An arginine stands on a strand amid the glycine-rich loops of this site on N-(5'-phosphoribosyl)anthranilate isomerase from Erysipelotrichales, an enzyme of tryptophan biosynthesis.

Target sequence: MAVVKLCGIKSEEDAALMNEVKPDYVGFVFAPGKHQISAASACRLSNIIRYSRLVGVFVNEQPAVIAKIAKQTGLDVIQLHGDESDADIRQLKKSCNCEIWKALRIGQIKDMDAAAFPHADRLLVDSYVQGLRGGSGKRIAMELLQKLDVSRLIIAGGICRDNVKEILALQPYGIDVSSALETNGKKDKEKVRTFMKQLKG

Starting 76-residue minibinder: MSKKEELIEALLELFNSDDDDDEQSKELSSGMVVLKYFSISVPMYSLQNEDKPVNFFFNPETGKISSEEKVMKLLD

Structure prediction before any mutation:
């Protein structure tokens, strides 16, 4: 079974729900936006979450700041979701012991993309395809994913109840789910429970 | 107002929007469209061009735009 990451955890209610459904990974978003969590809040939630490894999501943040937050929060994984280079990964590894994941956007399928990040411990493919010609923006690049060896990849972006079976049929290392399990920008307990039950059943 | 100032103002409006839609947009005076979308709860932006949209990140605290050279080139 693929590992499961649930991202965008922000409140104590979210953390308690994670202890109920026990995903393999829980994601805290430190990048600016409505899901942004402070290091202090993430530290508090890390003391509540007992069954999941902790992932911090960063976008174009300074390595020294990332290392400080990772230590303060007790992160197991640092996910770099911006334009970070392999040199940034190498520098970050000098400062912390975390696994480092590098997110790649699916529209850049090249043999060199994986080779460009030899110091990343894991690659994550953001499969969300925004409307290049004014489409809905909820499309997943299935044709591109089918051309990849996804067995070592975490597939993210646009995963929901309606498409997760098709994604899992590709036999990825893992999946990463966020907004599909939310109502009004907050984790929805019934959506989370139903989704996790679907994966186990 | 400069093209960059207009873009940053549009980005701030999109960033501060309470709308939960997966995609939101703002049309600039040039007719170019700035698209905001989310992946894994991370807001991302795209300056739409018919054939070659430019995707980027925006930091509202610093005003910094990633890939700024490419973004500004499209606004020319």
């Amino acid at each position: 079974m693929a590992v499961v990451k649930l991202c965008g955890i922000k409140s104590e209610e979210d953390a308690a729900l994670m202890n109920e459904v026990k995903p393999d990974y829980v994601g805290f978003v430190f990048a600016p936006g409505k899901h942004q969590i402070s290091a202090a809040s993430a530290c508090r939630l890390s003391n509540i979450i007992r069954y999941s490894r902790l992932v911090g999501v960063f976008v174009n943040e300074q390595p020294a700041v990332i290392a400080k937050i990772a230590k303060q929060t007790g992160l197991d994984v640092i996910q770099l979701h911006g334009d970070e280079s392999d040199a940034d990964i190498r520098q970050l590894k000098k400062s912390c012991n975390c696994e480092i994941w590098k997110a790649l956007r699916i529209g850049q399928i090249k043999d060199m993309d994986a080779a460009a990040f030899p110091h990343a411990d894991r690659l994550l493919v953001d499969s969300y395809v925004q409307g290049l010609r004014g489409g809905s923006g909820k499309r997943i690049a299935m044709e591109l994913l089918q051309k990849l060896d996804v067995s070592r990849l975490i597939i993210a972006g646009g995963i929901c109840r309606d498409n997760v079976k098709e994604i899992l049929a590709l036999q990825p290392y893992g999946i990463d789910v966020s907004s599909a399990l939310e109502t009004n920008g907050k984790k929805d307990k019934e959506k989370v429970r139903t989704f996790m039950k679907q994966l186990k059943g | 107002m400069s093209k960059k100032e207009e873009l940053i103002e549009a980005l701030l409006e999109l960033f501060n929007s309470d709308d939960d839609d997966d995609e939101q947009s703002k049309e600039l005076s040039s007719g170019m469209v700035v698209l905001k979308y989310f992946s894994i709860s991370v807001p991302m932006y795209s300056l739409q061009n018919e054939d070659k949209p430019v995707n980027f990140f925006f930091n509202p605290e610093t005003g910094k735009i990633s890939s700024e050279e490419k973004v500004m080139k499209l606004l020319d």

All structures and outcomes here are a model's predictions, plausible but unverified by experiment. Each mutant is compared with the parent sequence, the best design so far. Residues belong to the binder unless marked as the target's.

## Mutant 1

Problem. Helical Phe15 rests on target Pro32 and Gly33, while strand residue Asn55 grazes target Gln130. Does Phe15→Val with Asn55→Asp give a stronger or weaker predicted binder?

Solution. Neither; it is about on par with the parent sequence, which stays. Val15 has no steady contact, while Asp55 hydrogen-bonds to target Gln130. The loss and gain may cancel.

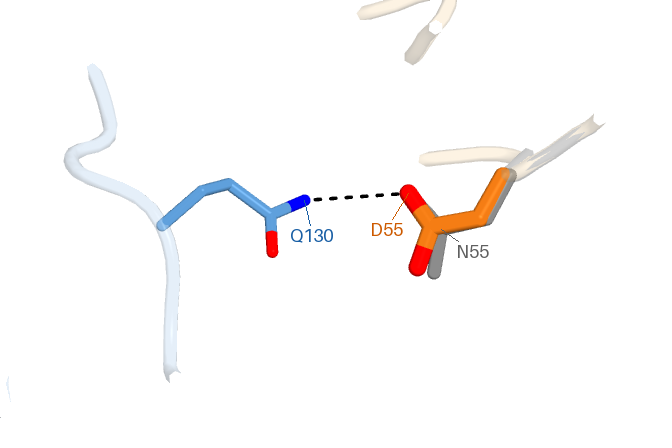
Asn55→Asp beside target Gln130, with the old side chain gray, the new one orange and the target blue. Here and below, any dashes link polar atoms that lie close in one sampled model; the text counts only contacts that most of the models share.

## Mutant 2

Problem. Strand residue Met44 lies against target Arg105. Explain whether Met44→Gln gains or loses predicted affinity.

Solution. It loses predicted affinity and is dropped. No reliable pose emerges, but polar glutamine may suit the arginine's hydrocarbon stem less well than methionine.

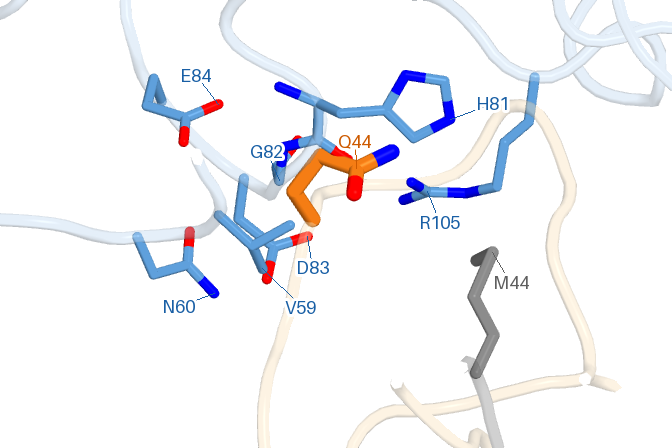
Met44→Gln, overlaid on the parent pose near target Val59, His81 and Arg105.

## Mutant 3

Problem. On the strands, Tyr37 meets target Tyr128 and Gln130, and Phe57 covers target Val59, Gly82 and Asp83. Does Tyr37→Phe with Phe57→Met reduce the binder's modelled hold?

Solution. Yes, the modelled hold is reduced, and neither mutation is kept. The placement is uncertain. Losing the flat ring at 57 may be responsible, though the pair does not isolate it.

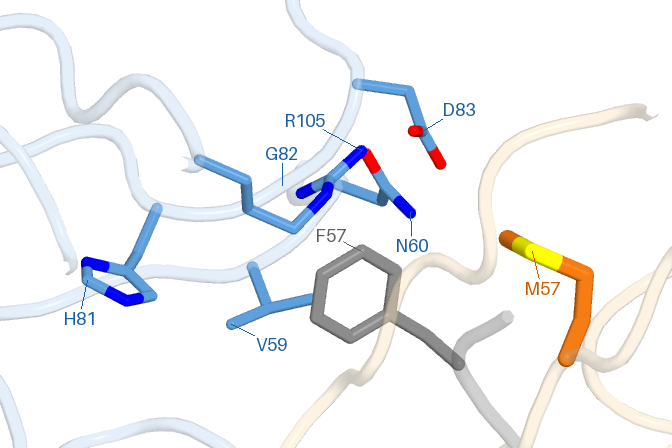
Phe57→Met, overlaid on the parent pose near target Val59, Gly82 and Asp83.

## Mutant 4

Problem. Loop residue Asp20 forms a salt bridge with target Lys34 and contacts target Asn184 and Gly185; Asn55 grazes target Gln130. Categorise Asp20→Ser with Asn55→Glu: predicted to be affinity-enhancing, affinity-reducing or affinity-neutral?

Solution. Affinity-enhancing in the model, so both are carried forward. Ser20 only brushes target Lys34, but Glu55 forms a salt bridge with target Arg105 and a hydrogen bond with target Gln130. Glutamate's reach and charge plausibly help, although the mutations arrive together.

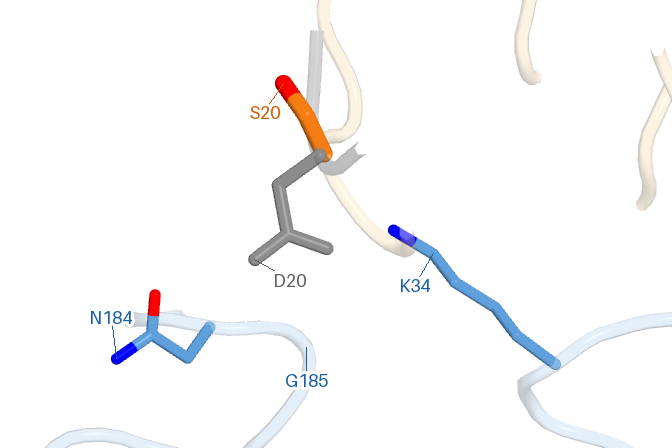
Asp20→Ser near target Lys34, Asn184 and Gly185.

## Mutant 5

Problem. Phe57 now sits against target Val59, His81 and Gly82. Does Phe57→Asp enhance predicted binding?

Solution. No, it greatly reduces predicted binding, and Phe57 stays. The model finds no dependable pose. A short carboxylate probably cannot cover this patch and is costly to strip of water.

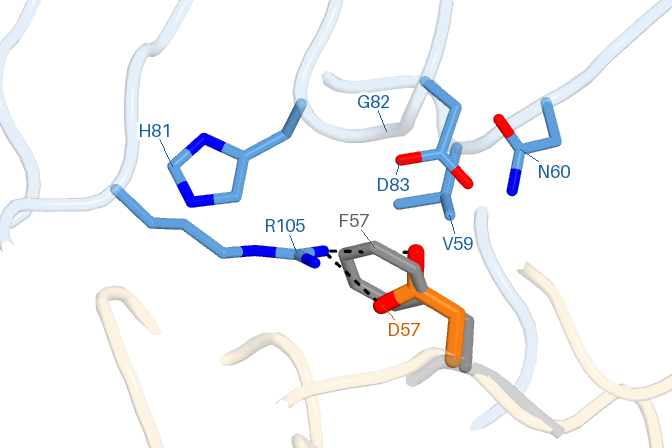
Phe57→Asp near target Val59, His81, Gly82 and Asp83.

## Mutant 6

Problem. Strand residue Phe38 leans on target Lys34. Is the Phe38→Tyr mutant expected to be a stronger or weaker binder?

Solution. Stronger, by prediction, and it becomes the parent sequence. Tyr38 keeps the packing and adds a hydrogen bond to the backbone of target Lys34. That may outweigh contacts lost at Glu23, Ile40 and Gln48.

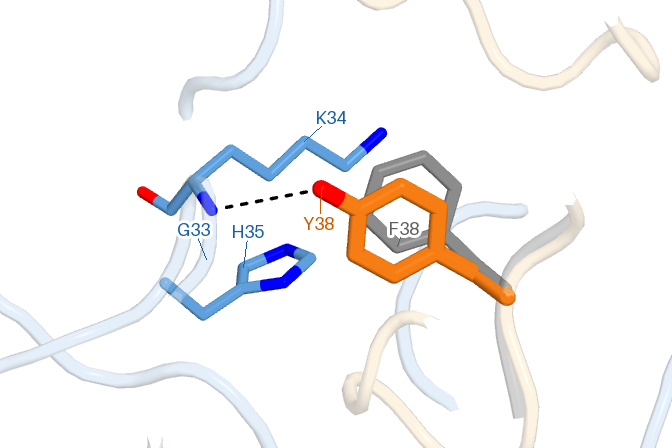
Phe38→Tyr beside target Gly33, Lys34 and His35.

## Mutant 7

Problem. Ser20 has no steady partner, Tyr37 meets target Tyr128 and Gln130, Tyr38 holds target Lys34, and Met44 touches target Arg105. Explain whether combining Ser20→Tyr, Tyr37→Gln, Tyr38→Arg and Met44→Gln gains or loses computed affinity.

Solution. It loses a great deal of computed affinity and is discarded. The binder shifts: Tyr20 reaches target Lys34, but the other three new residues only skim the surface. Removing two rings and a methionine likely costs too much packing, with no single mutation provably responsible.

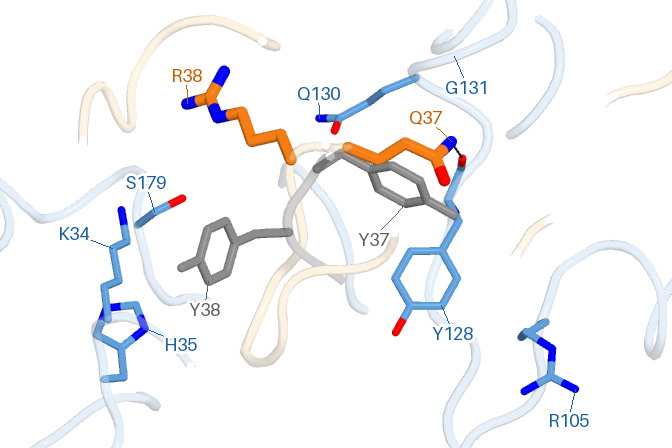
Tyr37→Gln and Tyr38→Arg near target Lys34, Arg105, Tyr128 and Gln130.

## Mutant 8

Problem. Loop residue Ile40 nestles against target His81, Leu124, Asp126 and Ala156. Does Ile40→Gly reduce the predicted hold?

Solution. No, the predicted hold becomes firmer, and Gly40 is kept. It only grazes target Asp126, while Phe57 gains contact with target Asp83. The contacts hardly explain the gain; glycine may relieve crowding or ease the turn.

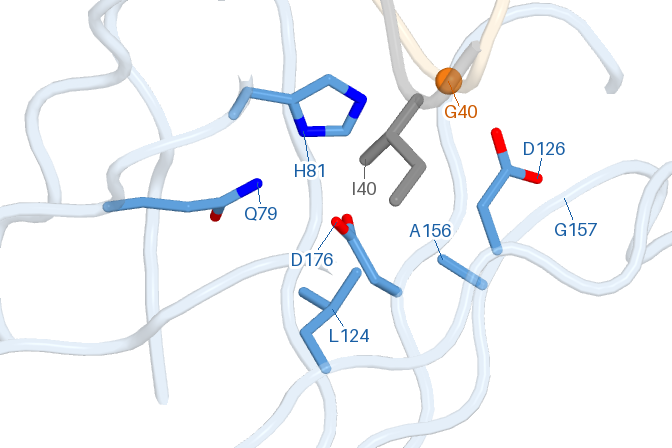
Ile40→Gly among target His81, Leu124, Asp126 and Ala156.

## Mutant 9

Problem. Ser20 lightly touches target Lys34. Categorise the reversion Ser20→Asp by its predicted effect on affinity.

Solution. Affinity-neutral in the model, so Ser20 stays. Asp20 brushes target Asn184 and Gly185, while Asp19 and Asp21 lose contacts with target Lys34. This indifference suggests that Glu55 supplies the gain in mutant 4.

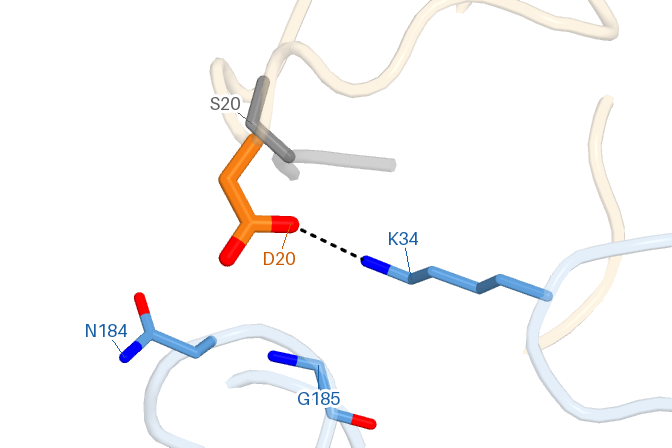
Ser20→Asp near target Lys34, Asn184 and Gly185.

## Mutant 10

Problem. Ser2, near the amino terminus, makes no lasting target contact. Does Ser2→Thr enhance modelled binding?

Solution. No, modelled binding is essentially unaltered, and the parent sequence stands. Thr2 also lacks a partner, which probably explains the result.

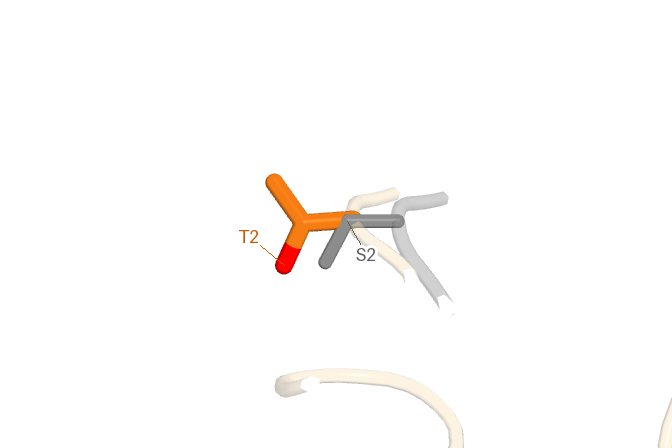
Ser2→Thr, with no target residue close enough to draw.

## Mutant 11

Problem. Ser20 grazes target Lys34, and strand residue Met32 has no steady contact. Does Ser20→Asp with Met32→Leu make a stronger or weaker predicted binder?

Solution. Neither; the prediction is about on par, and neither is kept. Asp20 hydrogen-bonds to the backbone of target Asn184, but Asp19 and Asp21 again release target Lys34. Leu32 remains uninvolved, and the loop seems to trade comparable contacts.

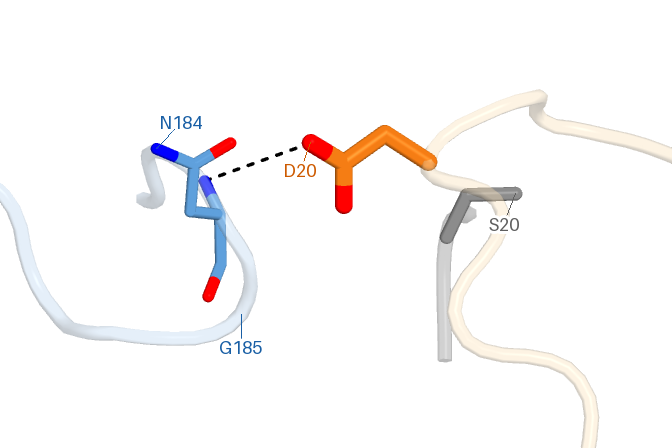
Ser20→Asp beside target Asn184 and Gly185.

## Mutant 12

Problem. Glu55 pairs with target Arg105 and hydrogen-bonds to target Gln130. Explain whether Glu55→Arg gains or loses predicted affinity.

Solution. It loses predicted affinity sharply, so Glu55 stays. Arg55 bonds to the backbone of target Gln130, but the salt bridge disappears, along with contacts from Tyr38, Gln48 and Pro53. Placing a positive charge near target Arg105 likely turns attraction into repulsion.

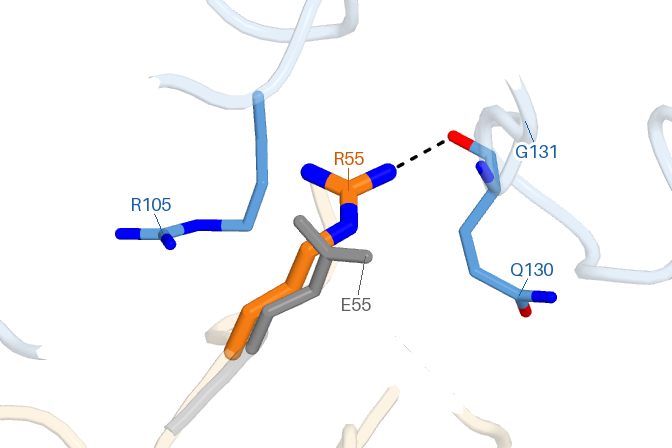
Glu55→Arg near target Arg105, Gln130 and Gly131.

## Mutant 13

Problem. Loop residue Asp19 contacts target Lys34, Tyr37 meets target Tyr128 and Gln130, and Gly63 (strand) and Ser67 (loop) lack steady partners. Do Asp19→Ser, Tyr37→Phe, Gly63→Asn and Ser67→Lys together reduce the computed hold?

Solution. No, the computed hold becomes firmer, and all four are carried forward. Phe37 adds packing against target Arg105, Lys67 brushes target Asp83, and Ser19 and Asn63 make no lasting contact. Lys52 gains a salt bridge to target Asp111, while Asp21 loses its bridge and Tyr38 its hydrogen bond to target Lys34.

The new contacts may outweigh the losses, but no mutation earns sole credit. Finding Phe37 acceptable here points toward Phe57→Met as the trouble in mutant 3.

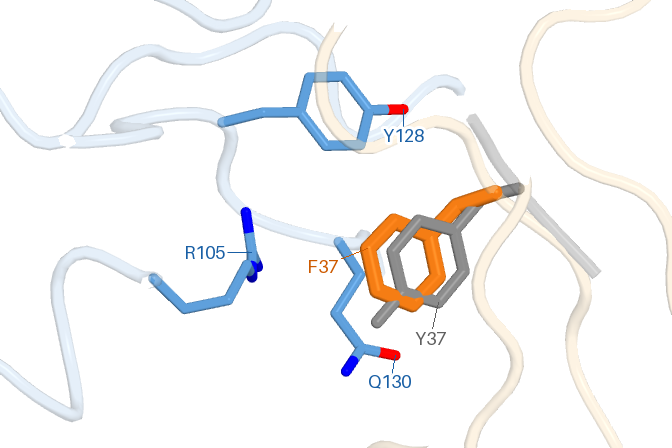
Tyr37→Phe among target Arg105, Tyr128 and Gln130.

## Mutant 14

Problem. Loop residue Glu61 just reaches target Gln36. Categorise Glu61→Asp by its expected effect on affinity.

Solution. It is predicted to be affinity-neutral, and Glu61 stays. Asp61 grazes target Pro32 instead, so the shorter acid apparently swaps one marginal contact for another.

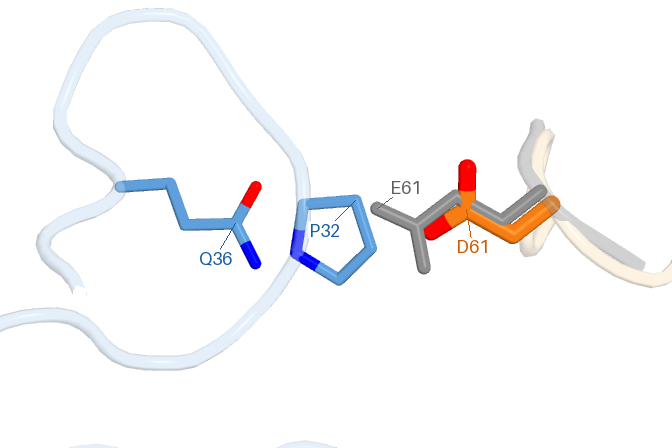
Glu61→Asp near target Pro32 and Gln36.

## Mutant 15

Problem. On one strand, Leu35 touches target Gln130 and Ser39 hydrogen-bonds to target His81 and Asp126. In the loops, Gly40's backbone bonds to target Asp126, and Ser66 to target Asp83. Does combining Leu35→Tyr, Ser39→Arg, Gly40→Lys and Ser66→Asp enhance predicted binding?

Solution. No, it greatly reduces predicted binding and is dropped. Without a trustworthy pose, the causes remain guesses: long side chains at 39 and 40 may not fit, and Asp66 may repel target Asp83.

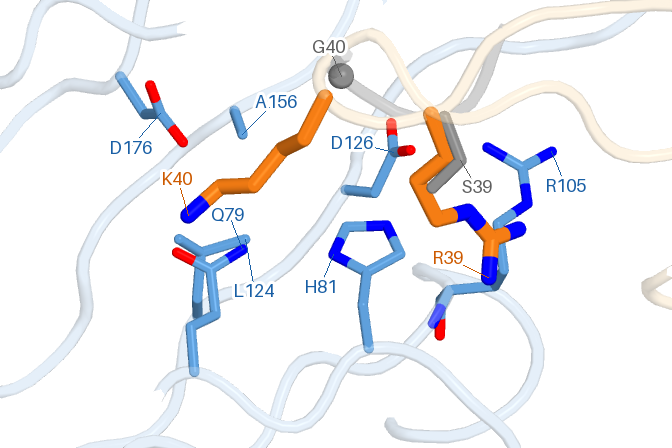
Ser39→Arg and Gly40→Lys, overlaid on the parent pose near target His81, Leu124 and Asp126.

## The resulting design

The best design is mutant 13, predicted to bind far better than the start, with a confidently modelled interface. It carries Asp19→Ser, Asp20→Ser, Tyr37→Phe, Phe38→Tyr, Ile40→Gly, Asn55→Glu, Gly63→Asn and Ser67→Lys.

Final sequence: MSKKEELIEALLELFNSDSSDDEQSKELSSGMVVLKFYSGSVPMYSLQNEDKPVEFFFNPETNKISKEEKVMKLLD

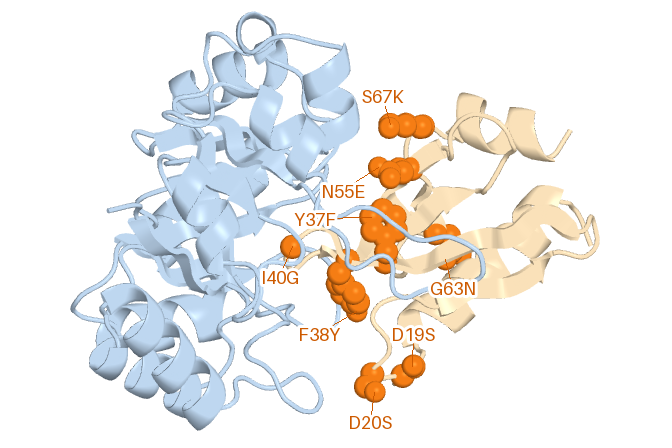
The whole final complex, with the target pale blue, the binder pale orange and side chains that differ from the start as orange spheres.

The predictions favor a binder that surrounds target Arg105 with a glutamate at 55, a methionine at 44 and an aromatic ring at 37, which also meets target Tyr128 and Gln130. They favor phenylalanine at 57 over target Val59 and His81, tyrosine at 38 against target Lys34, and glycine at 40, beside a hydrogen-bonding Ser39, near target Asp126. Positions 2, 20, 32 and 61 tolerate the modest substitutions tried.

They disfavor a positive charge at 55, an acid at 57 and glutamine at 44. On the less direct evidence of combined mutations, they also argue against removing the rings at 37 and 38 or placing long, charged side chains at 39 and 40.